# Mutating a nanobody against a DUF2521 family protein

The target is a DUF2521 family protein from Anoxybacillus.

Target sequence: MGILTSFTIKKLEKQLAYERNVLKDLSYRELCRRVRTYWQQYMIVSEVMETICIDIAIEAYLLGAHYSRFTYYGESVETVKSRCIDEYEQLIHELYEHMKLCRDGMYDTCARYVDVWWREGIEKGLRRQRLRLK

Starting nanobody: QVQLQESGGGLVQPGGSLRLSCAASGDFKGIYVAGWYRQSPGKQRELVATIRRRLFAGHVYSVKGRFTISRENAKNAWYLQMNSLKPEDTGVYYCHAFFLGEDDSWGQGTQVTVSS

This is the structural model for those sequences.
């Protein structure tokens, strides 16, 4: 938590506006349905687990959207992933820490989950770039 | 559709404290950003504090060190703890939320008056 100067406040407001615009077409109901559909094949999905998975999905999606400009200008998805690898892997590890309390051997399943949402974020950001949206 | 309801405003002496509360009703589980803004007499509405839905430990930002925002996800409520209040903190305080797939929502405002 930090105290902000007027310049830093404007930067935060710009970031929030971008995130709002990226997320405007992602309905919460559809997000919940997709999250439960993915995880119910592996385990019983509690409300706590659902919340964690939704949070990770949103963060992965925003991460992908943020880095989509590099894909737009021709970099491979793998090169783009290397640019944000620390944040990308942090999301997987954080999800895994919660999932291993429910079931062993879920690391690859967590990684695929994060990758699905990250790639969807890439696609959303590419659409915004092609339409010249902020 | 989500509605926001503020509570906790009032008259307080300089140096006192107030705790503002905002409760969301309706389809509240989709809140991504929650926050507080204020409008002092003769001034524009300004950001006071904001908290995002969990992003690497739930990013929390406050414009003043005397003010602390917190969120209670289970109740989908958020709070503004205001300490060491000064007369310049007088104004109308609005809670604010951004929801996935919807427009921003605003409360109607709660008056905070800091006066001897």
């Amino acid at each position: 938590m930090g105290i902000l100067t007027s310049f830093t406040i404007k930067k935060l407001e710009k970031q929030l506006a971008y995130e709002r615009n990226v997320l405007k077409d992602l309905s919460y109901r559809e997000l919940c349905r997709r999250v439960r559909t993915y995880w119910q094949q592996y385990m019983i999905v509690s409300e706590v687990m659902e919340t964690i998975c939704i949070d990770i999905a949103i963060e992965a999606y925003l991460l992908g959207a943020h880095y989509s400009r590099f894909t737009y200008y021709g970099e491979s998805v793998e090169t783009v992933k290397s640019r944000c690898i620390d944040e990308y892997e942090q999301l997987i590890h954080e999800l895994y820490e919660h999932m291993k309390l429910c079931r062993d051997g879920m690391y690859d399943t967590c990684a695929r989950y994060v990758d699905v949402w990250w790639r969807e974020g890439i696609e959303k950001g590419l659409r915004r770039q092609r339409l010249r949206l902020k | 559709q989500v509605q926001l309801q503020e509570s906790g405003g009032g008259l307080v002496q300089p140096g006192g404290s107030l705790r503002l509360s905002c409760a969301a009703s309706g389809d509240f589980k989709g809140i991504y950003v929650a926050g507080w803004y204020r409008q002092s007499p003769g001034k524009q509405r300004e950001l006071v504090a904001t908290i995002r839905r969990r992003l690497f430990a739930g990013h929390v930002y406050s414009v003043k060190g005397r003010f602390t925002i917190s969120r209670e996800n289970a109740k989908n409520a958020w709070y503004l703890q205001m300490n060491s209040l000064k007369p310049e903190d007088t104004g109308v305080y609005y809670c604010h939320a951004f929801f996935l797939g919807e427009d921003d929502s605003w409360g109607q405002g709660t008056q905070v008056t800091v006066s001897s």

All structures and effects on binding described here are computed predictions, and none has been tested by experiment.

## Tyr32→Asp + Arg54→Asn

In the nanobody's CDR1, Tyr32 (numbered sequentially along the chain) hydrogen-bonds to target Glu19 and rests against Leu23, Ile58 and Leu62. Arg54, in CDR2, touches target Asp55 and forms a salt bridge with Glu94.

Predicted affinity falls sharply, so the starting design remains the incumbent. The variant has no reliable binding pose to inspect, but placing a charged aspartate beside a glutamate and three hydrophobic residues is plausibly costly.

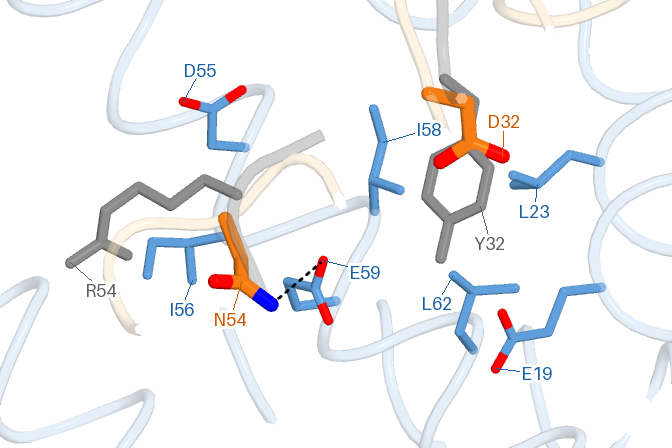
Tyr32→Asp + Arg54→Asn near target Glu19, Leu23, Asp55 and Ile58, with old side chains gray, new ones orange and target residues blue. These views use one predicted model apiece and draw its polar contacts as dashes; the text counts only contacts that most of the models share.

## Leu100→Pro + Gly101→His

In CDR3, Leu100 nestles against target Leu23, Tyr28 and Ile58, while Gly101 only brushes Leu23, Lys24, Leu26 and Ser27.

The pair brings a large fall in predicted affinity. The nanobody shifts, leaving Pro100 on target Leu26 and His101 against Asp25 and Ser27, with a hydrogen bond to the Asp25 backbone. These loop contacts probably cannot replace the leucine's hydrophobic fit.

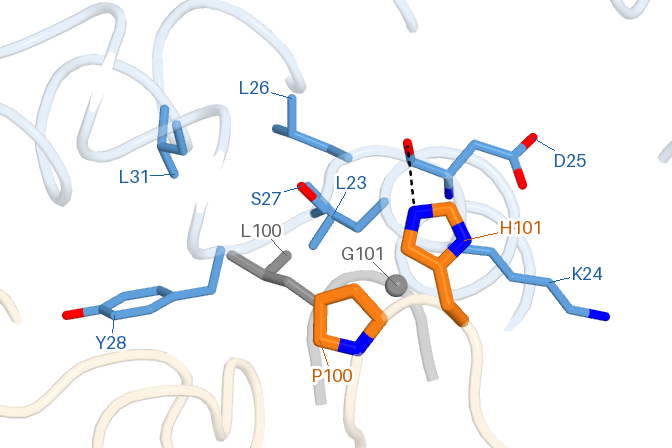
Leu100→Pro + Gly101→His beside the target stretch from Leu23 to Tyr28.

## Gly30→Trp + Arg54→Thr

Gly30, in CDR1, grazes target Tyr28, and Arg54 contacts target Asp55 and Glu94.

Predicted affinity holds about level, and neither mutation is kept. Trp30 spreads over target Tyr28, Ile54, Asp55 and Ile58, and Thr54 hydrogen-bonds to target Glu59. Losses may offset these gains: the Glu94 salt bridge goes, as does binder Lys29's packing against Tyr28.

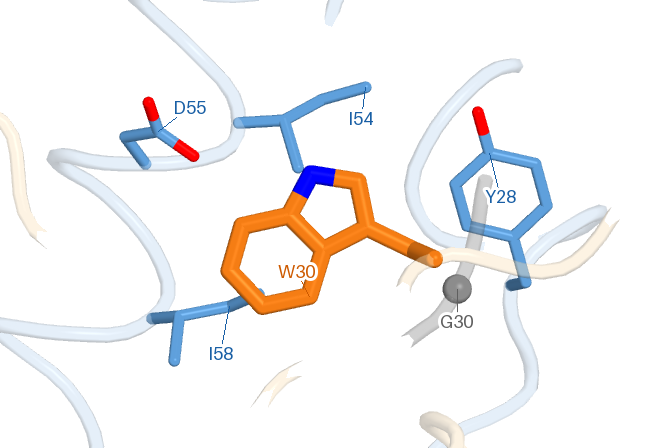
Gly30→Trp with target Tyr28, Ile54, Asp55 and Ile58.

## Gly30→Ser

The same glycine, with its faint contact to target Tyr28, now changes alone.

Predicted affinity rises, making this variant the incumbent. Ser30 sits against Tyr28, and the nanobody's framework residue Leu47 picks up target Glu13. A small side chain may fill a gap here or steady the loop, since serine allows fewer backbone conformations than glycine.

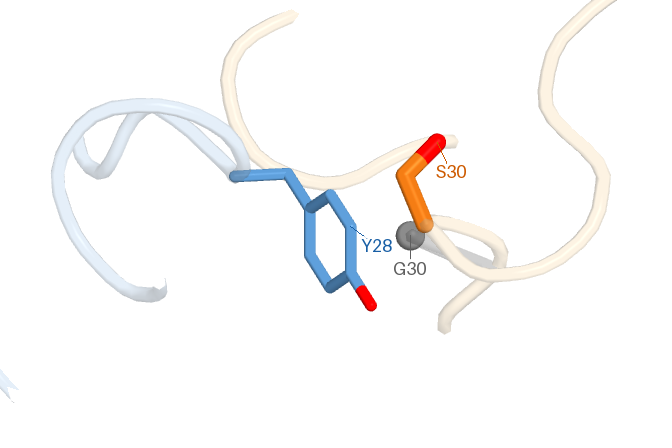
Gly30→Ser next to target Tyr28.

## Arg53→Trp + Gly101→Trp

In the new incumbent, CDR2's Arg53 forms a salt bridge with target Asp55, and Gly101 makes backbone-to-backbone hydrogen bonds with target Leu23 and Leu26.

With two tryptophans, predicted affinity falls. Trp53 finds no stable partner. Trp101 reaches target Leu23, Tyr28 and Ile58, but the pose moves and binder residues 29, 30 and 32 each lose a contact. The added bulk seems a poor trade for the salt bridge and backbone bonds.

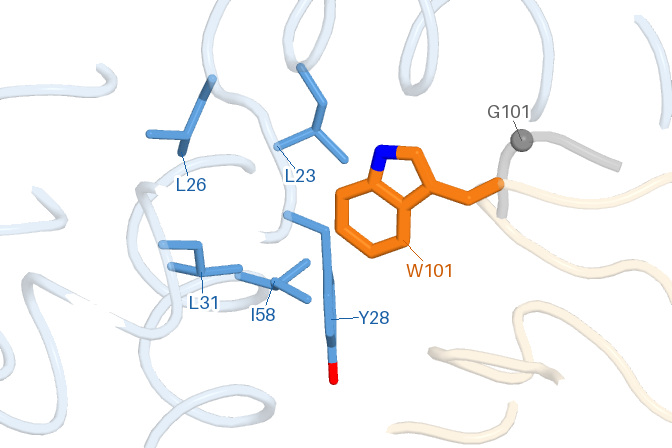
Gly101→Trp near target Leu23, Tyr28 and Ile58, with the old binder overlaid on the new pose.

## Arg54→Ser + Gly101→Ala

The incumbent's Arg54 lies against target Glu59, while Gly101 bonds to the backbone of target Leu23 and Leu26.

Predicted affinity falls. Ser54 hardly reaches Glu59, and Ala101 bonds instead to the backbone of target Lys24 and touches Ser27. Binder Phe98 and Asp104 lose packing against target Leu23 and Arg20, respectively. Even a methyl group may disturb how CDR3 sits, though the missing arginine could also contribute.

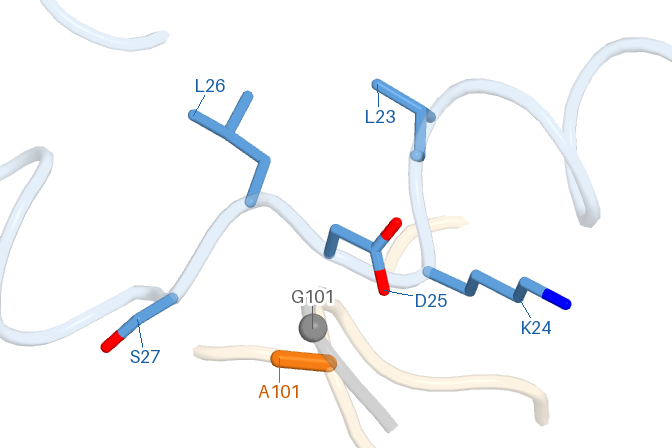
Gly101→Ala alongside target residues Leu23 to Ser27.

## Lys29→Arg + Val33→Leu

Both positions belong to CDR1. Lys29 leans on target Tyr28 and forms a salt bridge with Glu47, whereas Val33 just skims target Leu16.

The result is a rise in predicted affinity, and both mutations join Ser30 in the incumbent. Arg29 keeps the lysine's contacts, while Leu33 gains packing against target Arg20 and binder Asp104 loses it. Leucine's longer reach may help, but the two mutations' contributions cannot be separated.

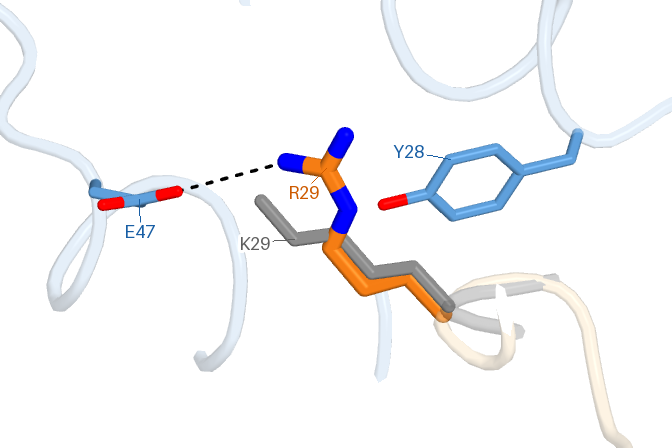
Lys29→Arg with target Tyr28 and Glu47.

## Leu55→Ile

Leu55, in CDR2, lies across target Asp55, Ile56 and Glu59, with a backbone hydrogen bond to Glu59.

Predicted affinity scarcely moves, and the incumbent stays. Ile55 touches target Ile52 and Asp55, and binder Arg29 loses its salt bridge to target Glu47. One hydrophobic side chain apparently serves about as well as the other.

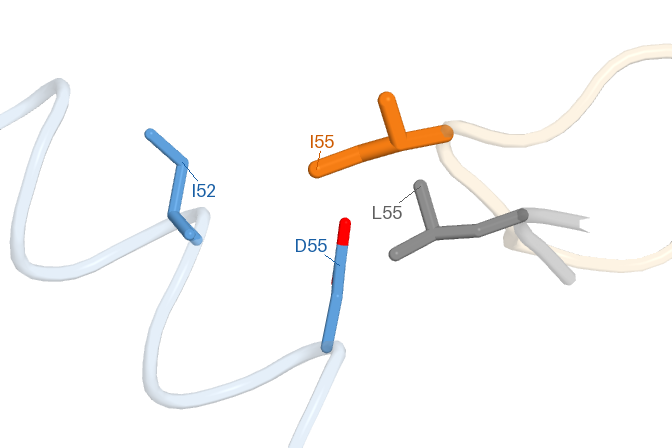
Leu55→Ile near target Ile52 and Asp55, with the old binder overlaid on the new pose.

## Arg52→Lys + Leu55→Asp

CDR2's Arg52 makes a salt bridge with target Glu19, and Leu55 covers target Asp55, Ile56 and Glu59.

There is little change in predicted affinity, so the pair is dropped. Lys52 preserves the bridge, suggesting that positive charge is what counts there. The new aspartate has no lasting contact, while binder Arg54 switches its salt bridge from target Glu59 to Glu94, perhaps compensating.

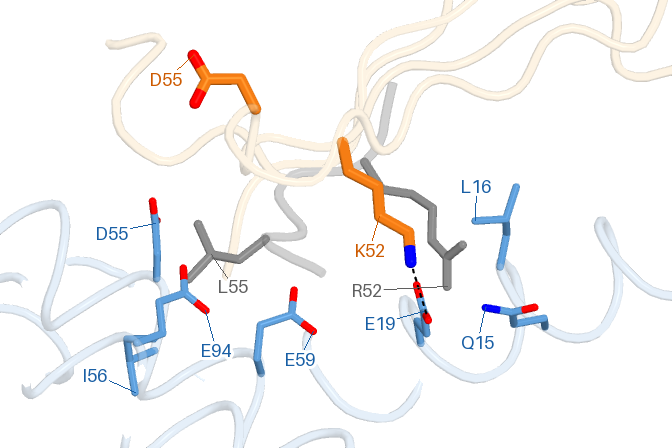
Arg52→Lys + Leu55→Asp with target Glu19, Asp55, Glu59 and Glu94.

## Ser30→Tyr + Arg54→Lys

Binder Ser30 touches target Tyr28. In this incumbent, Arg54 forms salt bridges with target Glu19 and Glu59 and presses against Glu59 and Leu62.

Predicted affinity stays about the same, leaving the incumbent in place. Tyr30 adds contacts with target Ile54 and Ile58 and a hydrogen bond to Asp55. Lys54 still touches target Glu59 but makes neither bridge. As with Trp30, gains from a large ring may be masked by the change at position 54.

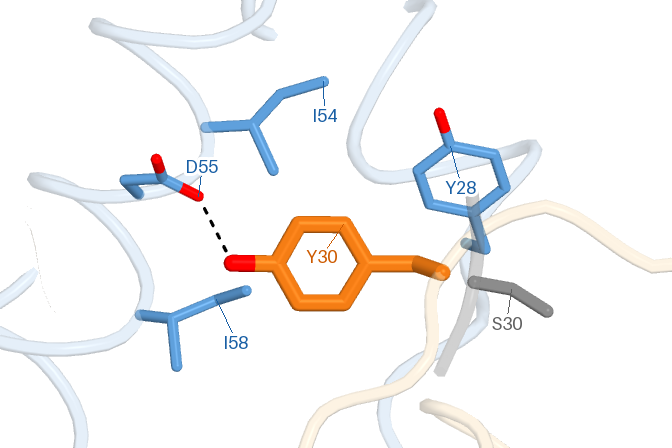
Ser30→Tyr among target Tyr28, Ile54, Asp55 and Ile58.

## Gly101→Asn

This variant changes only Gly101, whose backbone pairs with that of target Leu23 and Leu26.

Predicted affinity falls. Asn101 loses both hydrogen bonds and makes only glancing contact with target Lys24 and Leu26. Glycine's lack of a side chain probably permits the close approach or backbone shape these bonds need, which fits the declines in the variants carrying histidine, tryptophan or alanine here.

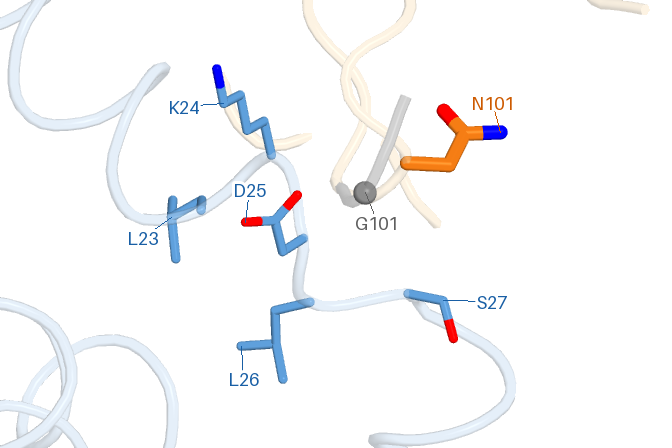
Gly101→Asn beside target Leu23, Lys24 and Leu26.

## Arg52→Tyr + Leu55→Arg

Binder Arg52 pairs with the charge of target Glu19, while Leu55 rests on target Asp55, Ile56 and Glu59.

A steep fall in predicted affinity follows. Tyr52 hydrogen-bonds to target Gln15 and Glu19 and touches Leu16, but Arg55 settles on nothing, and binder Gly101 loses its bond to target Leu23. Neutral hydrogen bonds may be a weak substitute for the salt bridge, although Arg55 could share the blame.

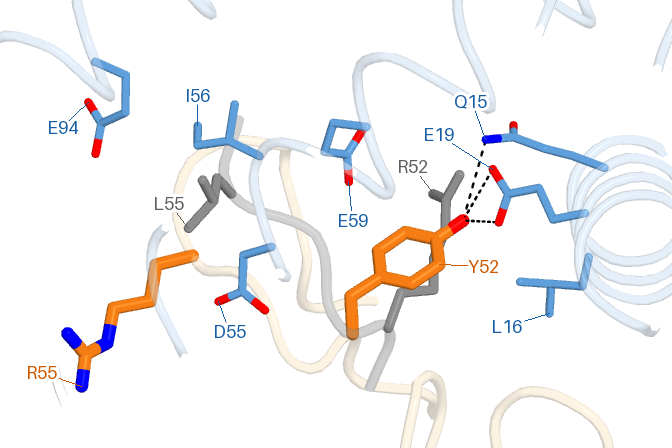
Arg52→Tyr + Leu55→Arg with target Gln15, Leu16, Glu19, Asp55 and Glu59.

## Arg54→Ser + Leu55→Gly

Binder Arg54 bridges target Glu19 and Glu59, and its neighbor Leu55 contacts target Asp55, Ile56 and Glu59.

Predicted affinity falls a long way. Ser54 only grazes the target, Gly55 has no steady contact, and the pose shifts, with binder Tyr32 leaving target Glu19 for Glu59. Removing a positive charge from this acidic patch while making the loop more flexible probably unseats CDR2.

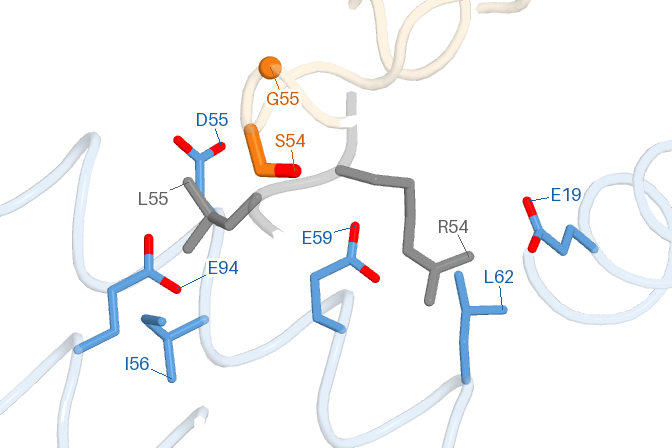
Arg54→Ser + Leu55→Gly near target Glu19, Asp55, Ile56 and Glu59.

## Leu55→Asn

Here Leu55, the binder's contact with target Asp55, Ile56 and Glu59, is the only residue mutated.

Predicted affinity is essentially unchanged, and the incumbent stands. Asn55 makes no persistent contact, while binder Arg54 gains packing against target Asp55 and a salt bridge to Glu94. The leucine's contacts thus look dispensable, at least with that arginine next door.

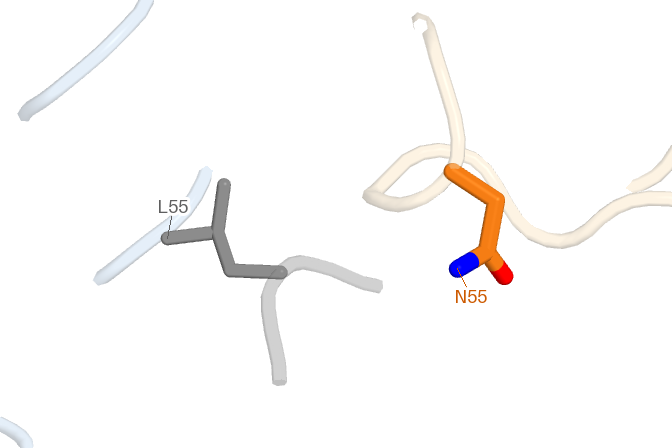
Leu55→Asn, with the old binder overlaid on the new pose and no target residue near enough to draw.

## Tyr32→Phe + Leu55→Ile

Binder Tyr32 hydrogen-bonds to target Glu19 and fits against Glu19, Leu23, Ile58 and Leu62. Leu55 meets target Asp55, Ile56 and Glu59.

Predicted affinity rises, and the variant becomes the incumbent. Both new residues keep the old packing partners but give up the hydrogen bonds. Binder Arg52 takes over the salt bridge to target Glu59 from Arg54, and binder Phe56 gains target Ile52. Since Leu55→Ile alone is neutral, Phe32 likely drives the gain, by itself or together with Ile55. A ring without a hydroxyl may better suit this largely hydrophobic patch.

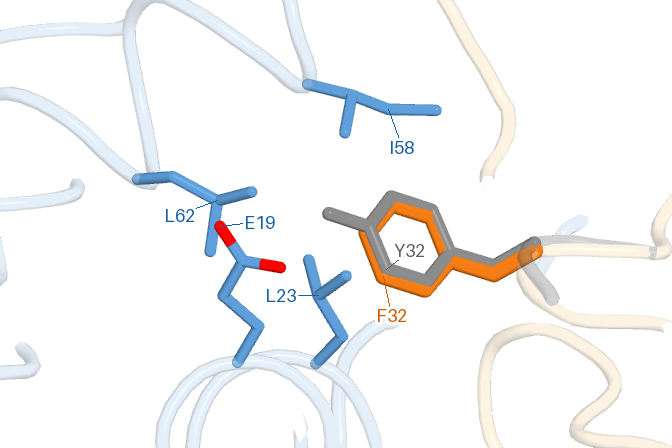
Tyr32→Phe with target Glu19, Leu23, Ile58 and Leu62.

## Lys29→Arg + Gly30→Ser + Tyr32→Phe + Val33→Leu + Leu55→Ile

These five mutations make up the best design overall, whose predicted affinity is far above that of the starting nanobody and whose interface is modeled with confidence.

Final sequence: QVQLQESGGGLVQPGGSLRLSCAASGDFRSIFLAGWYRQSPGKQRELVATIRRRIFAGHVYSVKGRFTISRENAKNAWYLQMNSLKPEDTGVYYCHAFFLGEDDSWGQGTQVTVSS

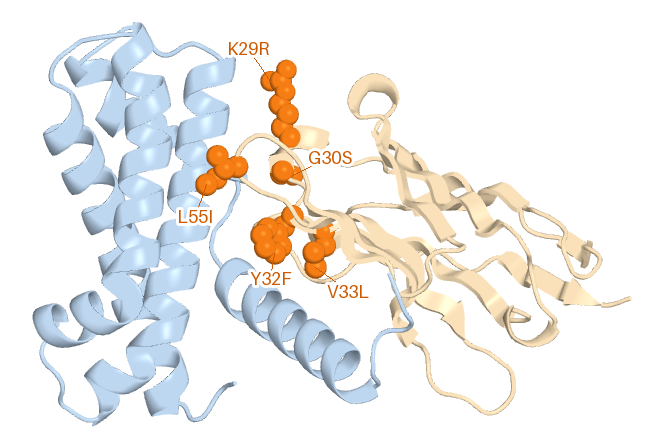
The final complex, with the target pale blue, the binder pale orange and the mutated side chains as orange spheres.

## What this target wants from a binder

The predictions favor hydrophobic side chains over the target patch of Leu23, Tyr28, Ile58 and Leu62. The nanobody supplies an aromatic ring at 32, preferably phenylalanine, along with Phe98 and Leu100. Position 101 does best as glycine, bonded to the target backbone. In CDR1, serine at 30 is favored against target Tyr28, as is the combination of Arg29 and Leu33.

Opposite the acidic target residues Glu19, Asp55 and Glu59, the predictions favor a positively charged CDR2, with arginine or lysine at 52 and arginines at 53 and 54. That evidence comes from paired mutations, and Arg54 changes partners between models and is not among the final design's main contacts. Binder position 55 is more forgiving, accepting leucine, isoleucine or asparagine.

The clearest thing to avoid is a side chain at 101. Aspartate at 32, proline at 100, tyrosine at 52 and serine at 54 with glycine at 55 also appear in double mutants with large falls in predicted affinity. Extra contacts from bulky residues bring no predicted gain in variants that also give up existing salt bridges or backbone hydrogen bonds.